The target is a DUF4440 domain-containing protein from Chromadorea.

Target sequence: MSGLEQEIKNRQVELAKPFNAGNAAGVAEFYDPDCTMISASGKLVKGREGVEEVYQEYLDGGVMNSKNTTEEVNGSSDWAFERGNYQMEIDRGTVGGGYLLVWKKVNGTWLIHNECFTAPSPASG

Starting nanobody, numbered sequentially: QVQLVESGGGLVQAGGSLRLACIASGRTFSLYSMAWFRQAPGKEREFVAAISWNGKRTYYGESVKGRFTISRDNAKNTVYLQMNRLKPEDTAVYFCAAEEIGFLRSLARGNAEFWGQGTQVTVSS

Co-folded model of the target and the binder:
Amino acid sequence: MSGLEQEIKNRQVELAKPFNAGNAAGVAEFYDPDCTMISASGKLVKGREGVEEVYQEYLDGGVMNSKNTTEEVNGSSDWAFERGNYQMEIDRGTVGGGYLLVWKKVNGTWLIHNECFTAPSPASG
Amino acid sequence: QVQLVESGGGLVQAGGSLRLACIASGRTFSLYSMAWFRQAPGKEREFVAAISWNGKRTYYGESVKGRFTISRDNAKNTVYLQMNRLKPEDTAVYFCAAEEIGFLRSLARGNAEFWGQGTQVTVSS
Repeated sequence: MSGLEQEIKNRQVELAKPFNAGNAAGVAEFYDPDCTMISASGKLVKGREGVEEVYQEYLDGGVMNSKNTTEEVNGSSDWAFERGNYQMEIDRGTVGGGYLLVWKKVNGTWLIHNECFTAPSPASG
Repeated sequence: QVQLVESGGGLVQAGGSLRLACIASGRTFSLYSMAWFRQAPGKEREFVAAISWNGKRTYYGESVKGRFTISRDNAKNTVYLQMNRLKPEDTAVYFCAAEEIGFLRSLARGNAEFWGQGTQVTVSS
């Protein structure tokens, strides 16, 4: 596992903690202030306030846990992409999909600058 | 592609009741938040009610709170609007709408991925 890949995986482990604790504001701190999230329906969500609102609505809607599983990481000194799969626990099982993240290193810390994800579907296989 | 089809509209005397239904065609109804909107002639579209994908969170417009109840039956791919104590000002075309989870507040503001064709409700005085 490359040093870059391990750094990104460590950020994903740390990001999961505030989400699983019901802390949407804490999740948003892992995002660059100038970030953009492209939702599964194509909506553009801008900045930490927008990201916090999305995560708060997941929590309010009954998502109990979330986990991101890293599949690929590559990049350079200040930029990295990460491709992986997300899973969310809901009252009737687990749903998930794919994601692509662009990470930006800001003052030594990796922050999510861009995010795109596919619509969640049941984990049937 | 998700298609939404409303039914249950009609003519009713003031003080009466109607139950609207919105049936979704598509495989992922249970992963969508749902809402009802209405539009009277010459007026802007007005938010009526919204329900989270799992049914645990509901929101109502102030003009209908206490009189209308939104509910969903995910086994039947259907969302309902029970309308009690109807008033002439409730006369409108009622539209069903759907949006991905995480965007319930955006849906309530009228930003929906899918819309039904509407059903007419007319309340005579």

All structures and binding changes here came from computer predictions, and none were measured.

## Step 1: S30E/R105H/A112Y

The binder's S30, in CDR1, hydrogen-bonded through the backbone to target R92. In CDR3, R105 formed salt bridges with target E57 and D60, and A112 grazed target K43. Computed binding fell sharply, and no reliable pose emerged. Histidine, shorter and mostly neutral, would be a poor partner for two acids, but any of the edits could have been responsible.

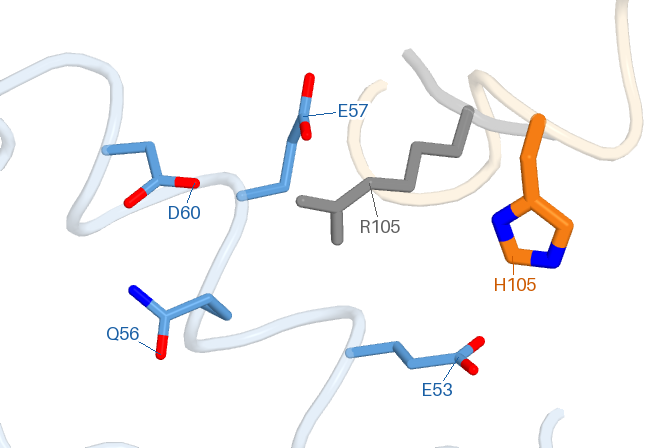
R105H beside target E53, Q56, E57 and D60, with the old side chain gray, the new one orange and target residues blue. Here and below, any dashes link polar atoms that lie close in one sampled model; the text follows the consensus of the predictions, so the two can differ.

## Step 2: I101M

I101, in CDR3, rested against target Y58 and P120. The edit was predicted to impair binding severely, leaving the binder's placement uncertain. This hydrophobic spot may suit a compact, branched side chain better than a long, flexible one.

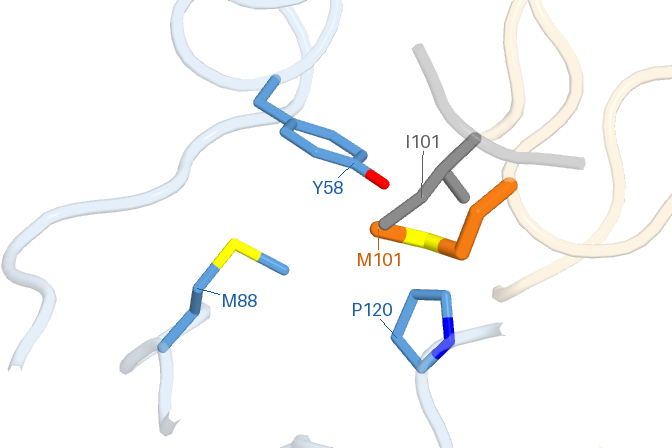
I101M with target Y58, M88 and P120.

## Step 3: R57K/E100I

The binder's R57, in CDR2, paired with target D60. E100, in CDR3, hydrogen-bonded to the target's S39 and S41 side chains and A40 and S41 backbone. Computed binding dropped steeply, without a trustworthy pose. Lysine kept the positive charge, whereas isoleucine's side chain cannot hydrogen-bond, making E100I the likelier cause.

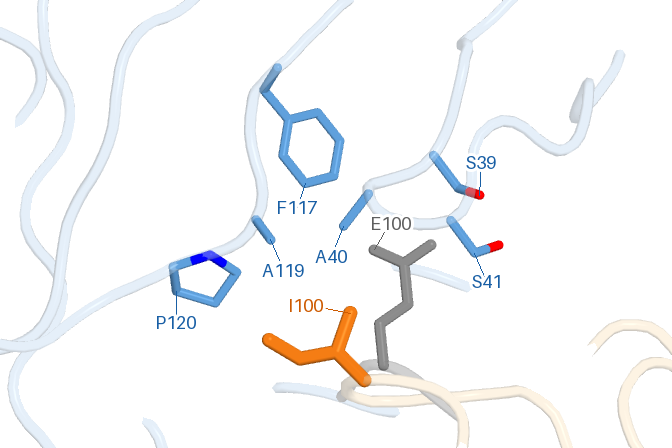
E100I near target S39, A40 and S41.

## Step 4: R57Y/F103N

R57 supplied a salt bridge to target D60, while F103, in CDR3, lay against target S39, K43, V45 and V54. Predicted binding went far down, and the complex could not be modelled with confidence. Losing the charge, the large nonpolar ring, or both could account for this.

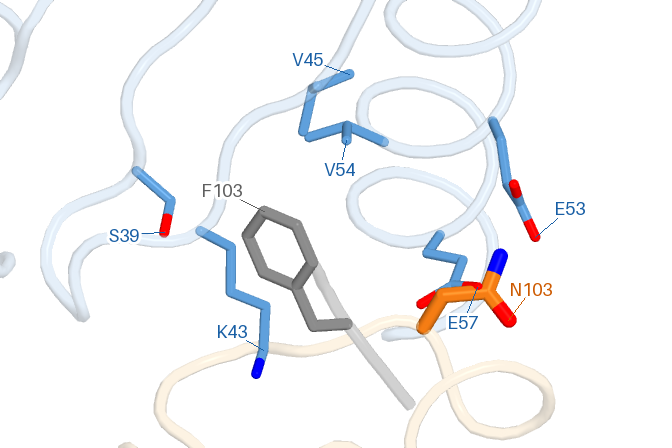
F103N overlaid on the earlier pose, near target S39, K43, V45 and V54.

## Step 5: S30D/E100S

S30 touched target R92, and E100 held the target's S39–S41 segment. Computed binding stayed about level, and the starting sequence remained the working design. D30 formed a salt bridge with R92, S100 made no lasting contact, and the binder's E99 lost its bridge to target K43. The new charge pair may have offset these losses, though neither edit was tested alone.

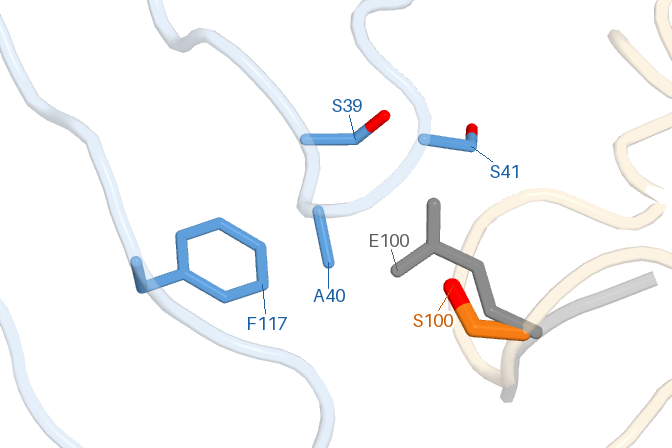
E100S beside target S39, A40, S41 and F117.

## Step 6: R57S/E100D

R57 reached target D60, and E100 reached target S39, A40 and S41. Together the edits were predicted to impair binding. S57 lost touch with the target, and D100 only brushed target A40 and A119. Aspartate kept the charge but was apparently too short for glutamate's hydrogen bonds; the missing salt bridge may also have mattered.

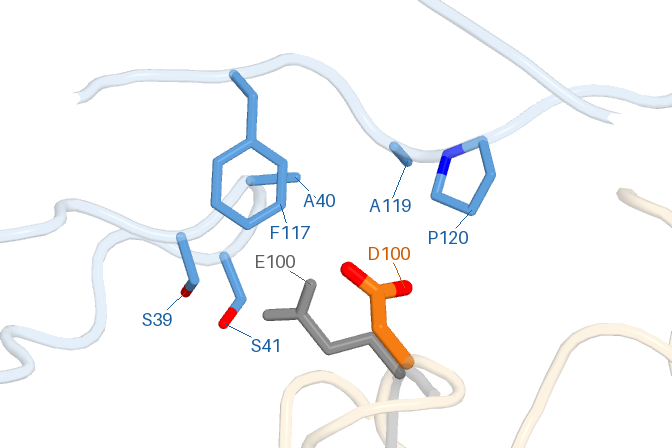
E100D near target S39, A40, S41 and A119.

## Step 7: E100Y/R105Y/S106T

Within CDR3, E100 bonded to target S39–S41, R105 bridged target E57 and D60, and S106 lightly touched target K43 and E57. A large fall in computed binding followed, with no dependable pose. Replacing two charged anchors with bulky rings was a plausible cause.

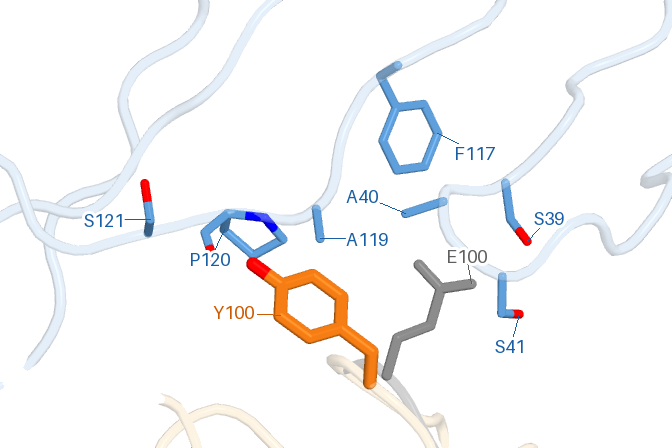
E100Y overlaid on the earlier pose, near target S39, A40 and S41.

## Step 8: T28D/N111D/A112G

T28, in CDR1, had no regular target partner, and CDR3's N111 and A112 only skimmed target K43. Computed binding went up, and this variant became the working design. D111 made a salt bridge and a backbone hydrogen bond with K43, D28 grazed target R92, and G112 made no sustained contact. Pairing an acid with the lysine seemed the best explanation, although the edits were not separated.

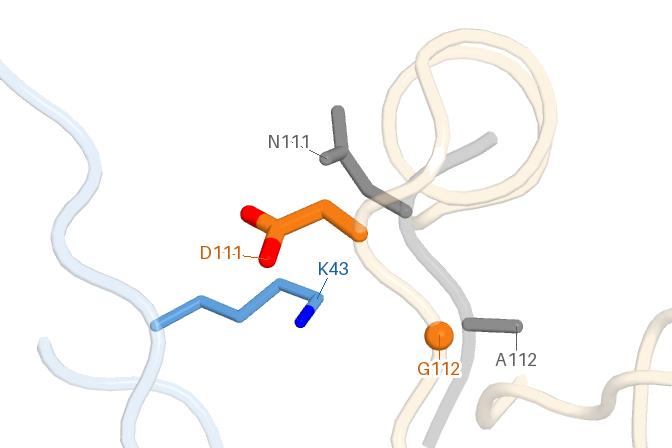
N111D and A112G beside target K43.

## Step 9: I101M

On the new working design, the edit again replaced the isoleucine that had lain against target Y58 and P120. Predicted binding plunged, and the pose was unreliable. The new contact with target K43 evidently could not make up for methionine here.

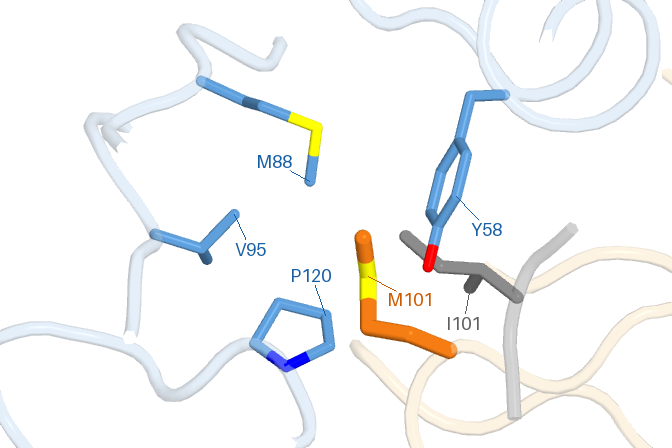
I101M with target Y58, M88, V95 and P120.

## Step 10: E99N

E99, in CDR3, hydrogen-bonded to target S41 and formed a salt bridge with target K43. The edit was predicted to improve binding and was carried forward. N99 merely brushed K43, while the binder's R57 gained a hydrogen bond to the backbone of target D60. The contacts did not readily explain the gain; with D111 already serving K43, a second acid may have been unnecessary.

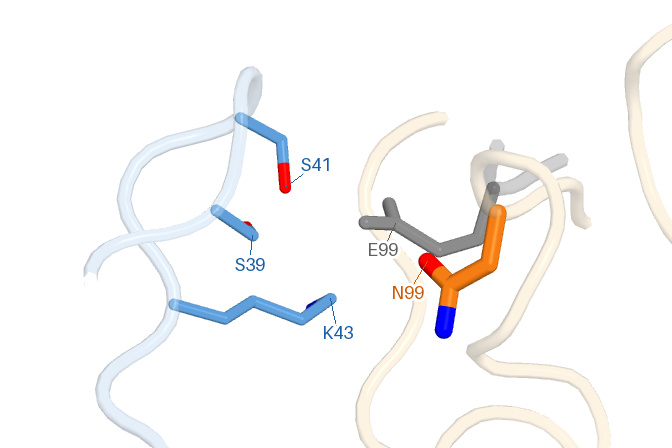
E99N near target S39, S41 and K43.

## Step 11: S33D/E113T

S33, in CDR1, had no persistent target contact, and E113, in CDR3, leaned on target S41. Computed binding rose, so both edits joined the working design. T113 hydrogen-bonded to target S41 and K43, while D33 stayed off the target. The binder's R57 gained a salt bridge to target E57, as F103 and L104 lost backbone bonds to it. Threonine's small hydroxyl-bearing side chain probably suited this polar edge, but its share was not isolated.

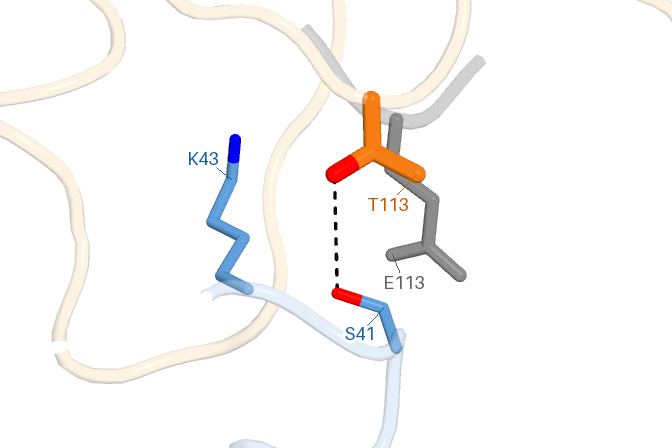
E113T with target S41 and K43.

## Step 12: D33S/E100T

D33 had no target partner, whereas E100 still bonded to target S39–S41. Predicted binding went down. S33 also lacked a partner, and T100 lay against target A119 and P120 without glutamate's hydrogen bonds. The binder's F103 shifted from target K43 and V45 toward F117, suggesting that the loop had lost its usual seating.

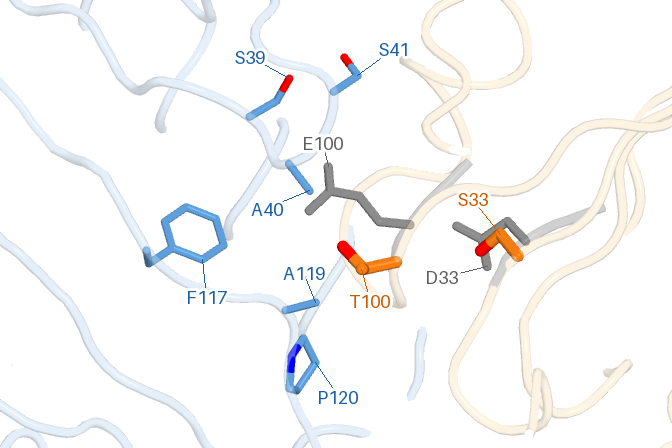
E100T and D33S, with target S39–S41, A119 and P120.

## Step 13: E100L

This edit changed only the glutamate bonded to target S39, A40 and S41. Computed binding dropped heavily. L100 settled against target A119 and P120, but that nonpolar contact apparently could not replace the hydrogen bonds. As a single edit, it gave the clearest evidence for glutamate here.

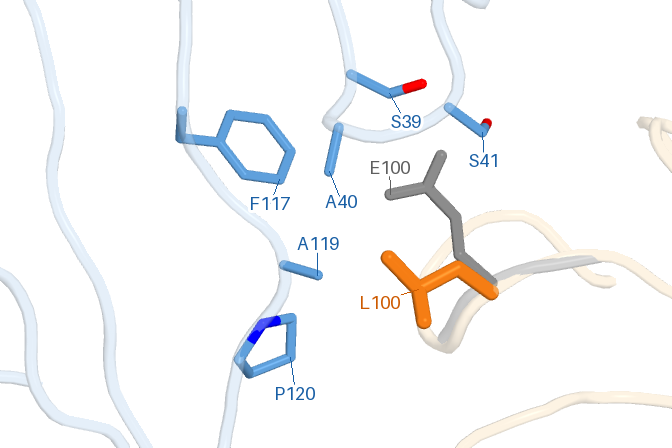
E100L near target S39–S41, A119 and P120.

## Step 14: I101V

In the working design, I101 contacted target Y58. The edit was predicted to impair binding. V101 still touched Y58, but the binder's R57 lost its bridge to target E57. With one carbon fewer, valine probably filled the space less well.

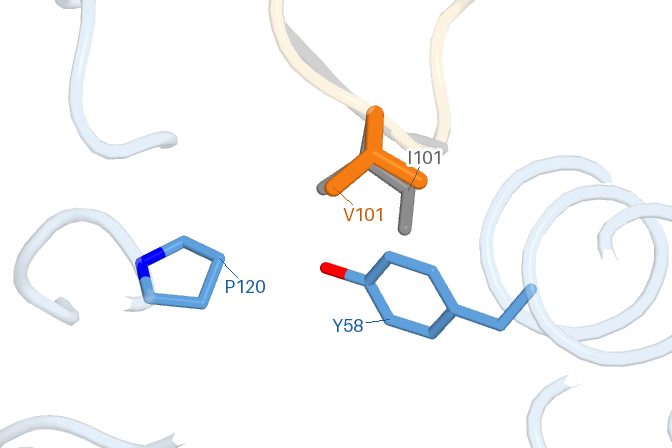
I101V with target Y58 and P120.

## Step 15: L31M/E100P

L31, in CDR1, nestled against target V95 and P120, and E100 bonded to target S39–S41. Computed binding went down by a wide margin. M31 kept both of leucine's contacts, whereas P100 only rested on S41. Proline, which lacks a polar side chain and constrains the backbone, was the more probable cause.

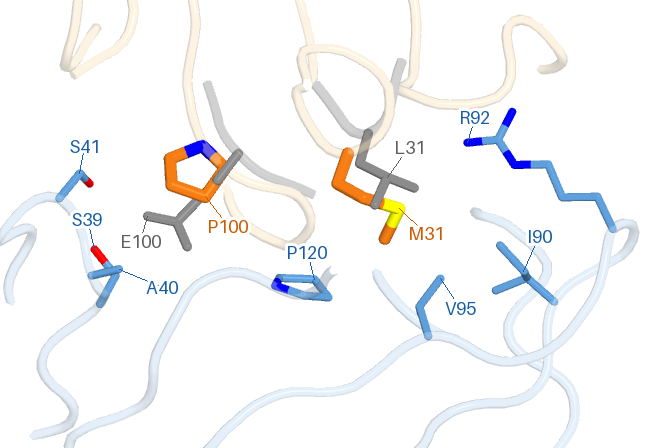
E100P and L31M, with target S39–S41, V95 and P120.

## Step 16: S30G/I101L/D111G

S30 hydrogen-bonded to target R92, I101 touched target Y58, and D111 paired with target K43. Predicted binding declined. Both glycines made backbone hydrogen bonds to those same partners, and L101 still met Y58. However, the salt bridge to K43 disappeared, along with T113's bond to it and R57's bridge to target E57. These losses could explain the decline, as could leucine's different shape.

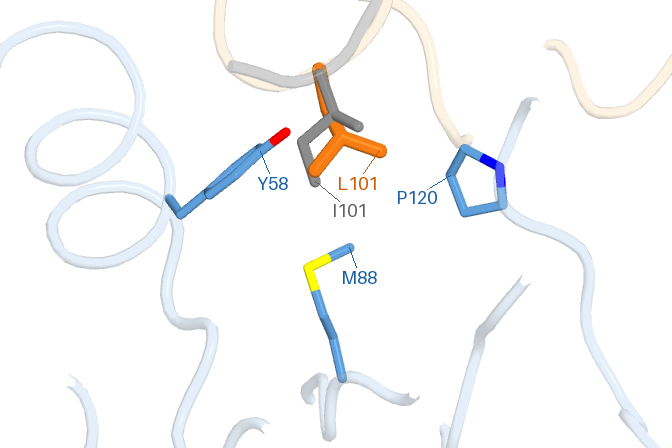
I101L with target Y58, M88 and P120.

## Step 17: L31Q/F103Y/T113R

L31 lay against target V95 and P120, F103 covered target S39, K43, V45 and V54, and T113 bonded to target S41 and K43. Computed binding fell drastically, leaving no credible pose. Two edits brought polar groups to largely nonpolar contacts and the third put a positive charge near K43, so each was suspect.

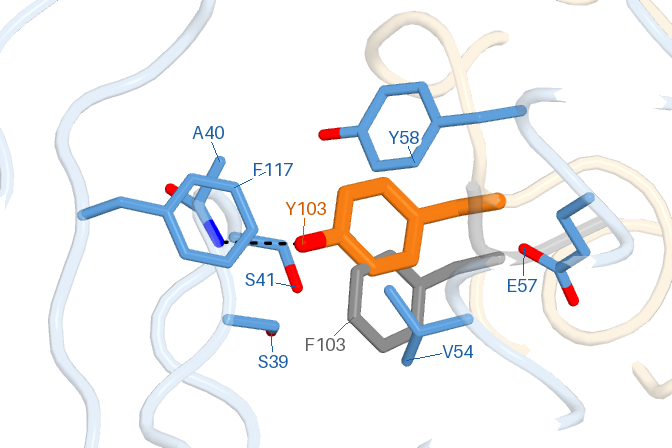
F103Y near target S39, V54, E57 and Y58.

## What the target wants

The best design came from step 11 and carried T28D/S33D/E99N/N111D/A112G/E113T. Its predicted binding was far better than the starting design's, with a confidently modelled interface.

Final sequence: QVQLVESGGGLVQAGGSLRLACIASGRDFSLYDMAWFRQAPGKEREFVAAISWNGKRTYYGESVKGRFTISRDNAKNTVYLQMNRLKPEDTAVYFCAANEIGFLRSLARGDGTFWGQGTQVTVSS

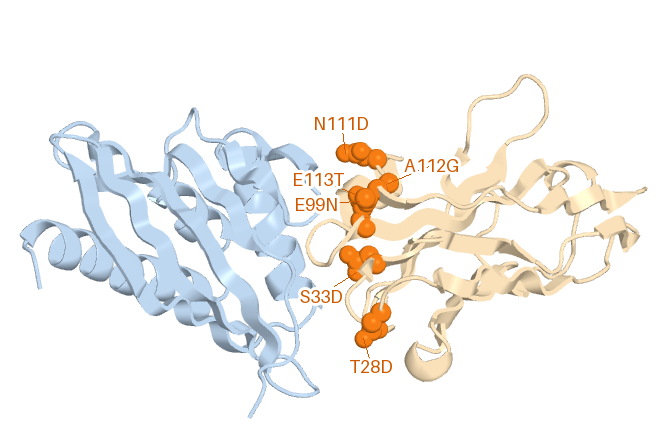
The final complex, with the target pale blue, the binder pale orange and side chains that differ from the start as orange spheres.

The predictions favored an interface carried mainly by CDR3. Glutamate at binder position 100 had the reach to hydrogen-bond with target S39–S41, and isoleucine at 101 best suited target Y58. Around target K43 and S41, they favored a single acid, D111, with neutral polar residues at 99 and 113.

Other preferences rested on combined edits or modelled contacts alone. These were nonpolar F103 against target V45 and V54, L31 against target V95 and P120, and arginines at 57, 105 and 109 facing the target's acidic helix at E53, E57 and D60.

The predictions argued most clearly against a hydrophobic residue at 100 and against lengthening or shortening I101. Shortening E100 avoided a computed loss only alongside S30D, and every variant that removed R57 or R105 fared worse, though always with other edits present.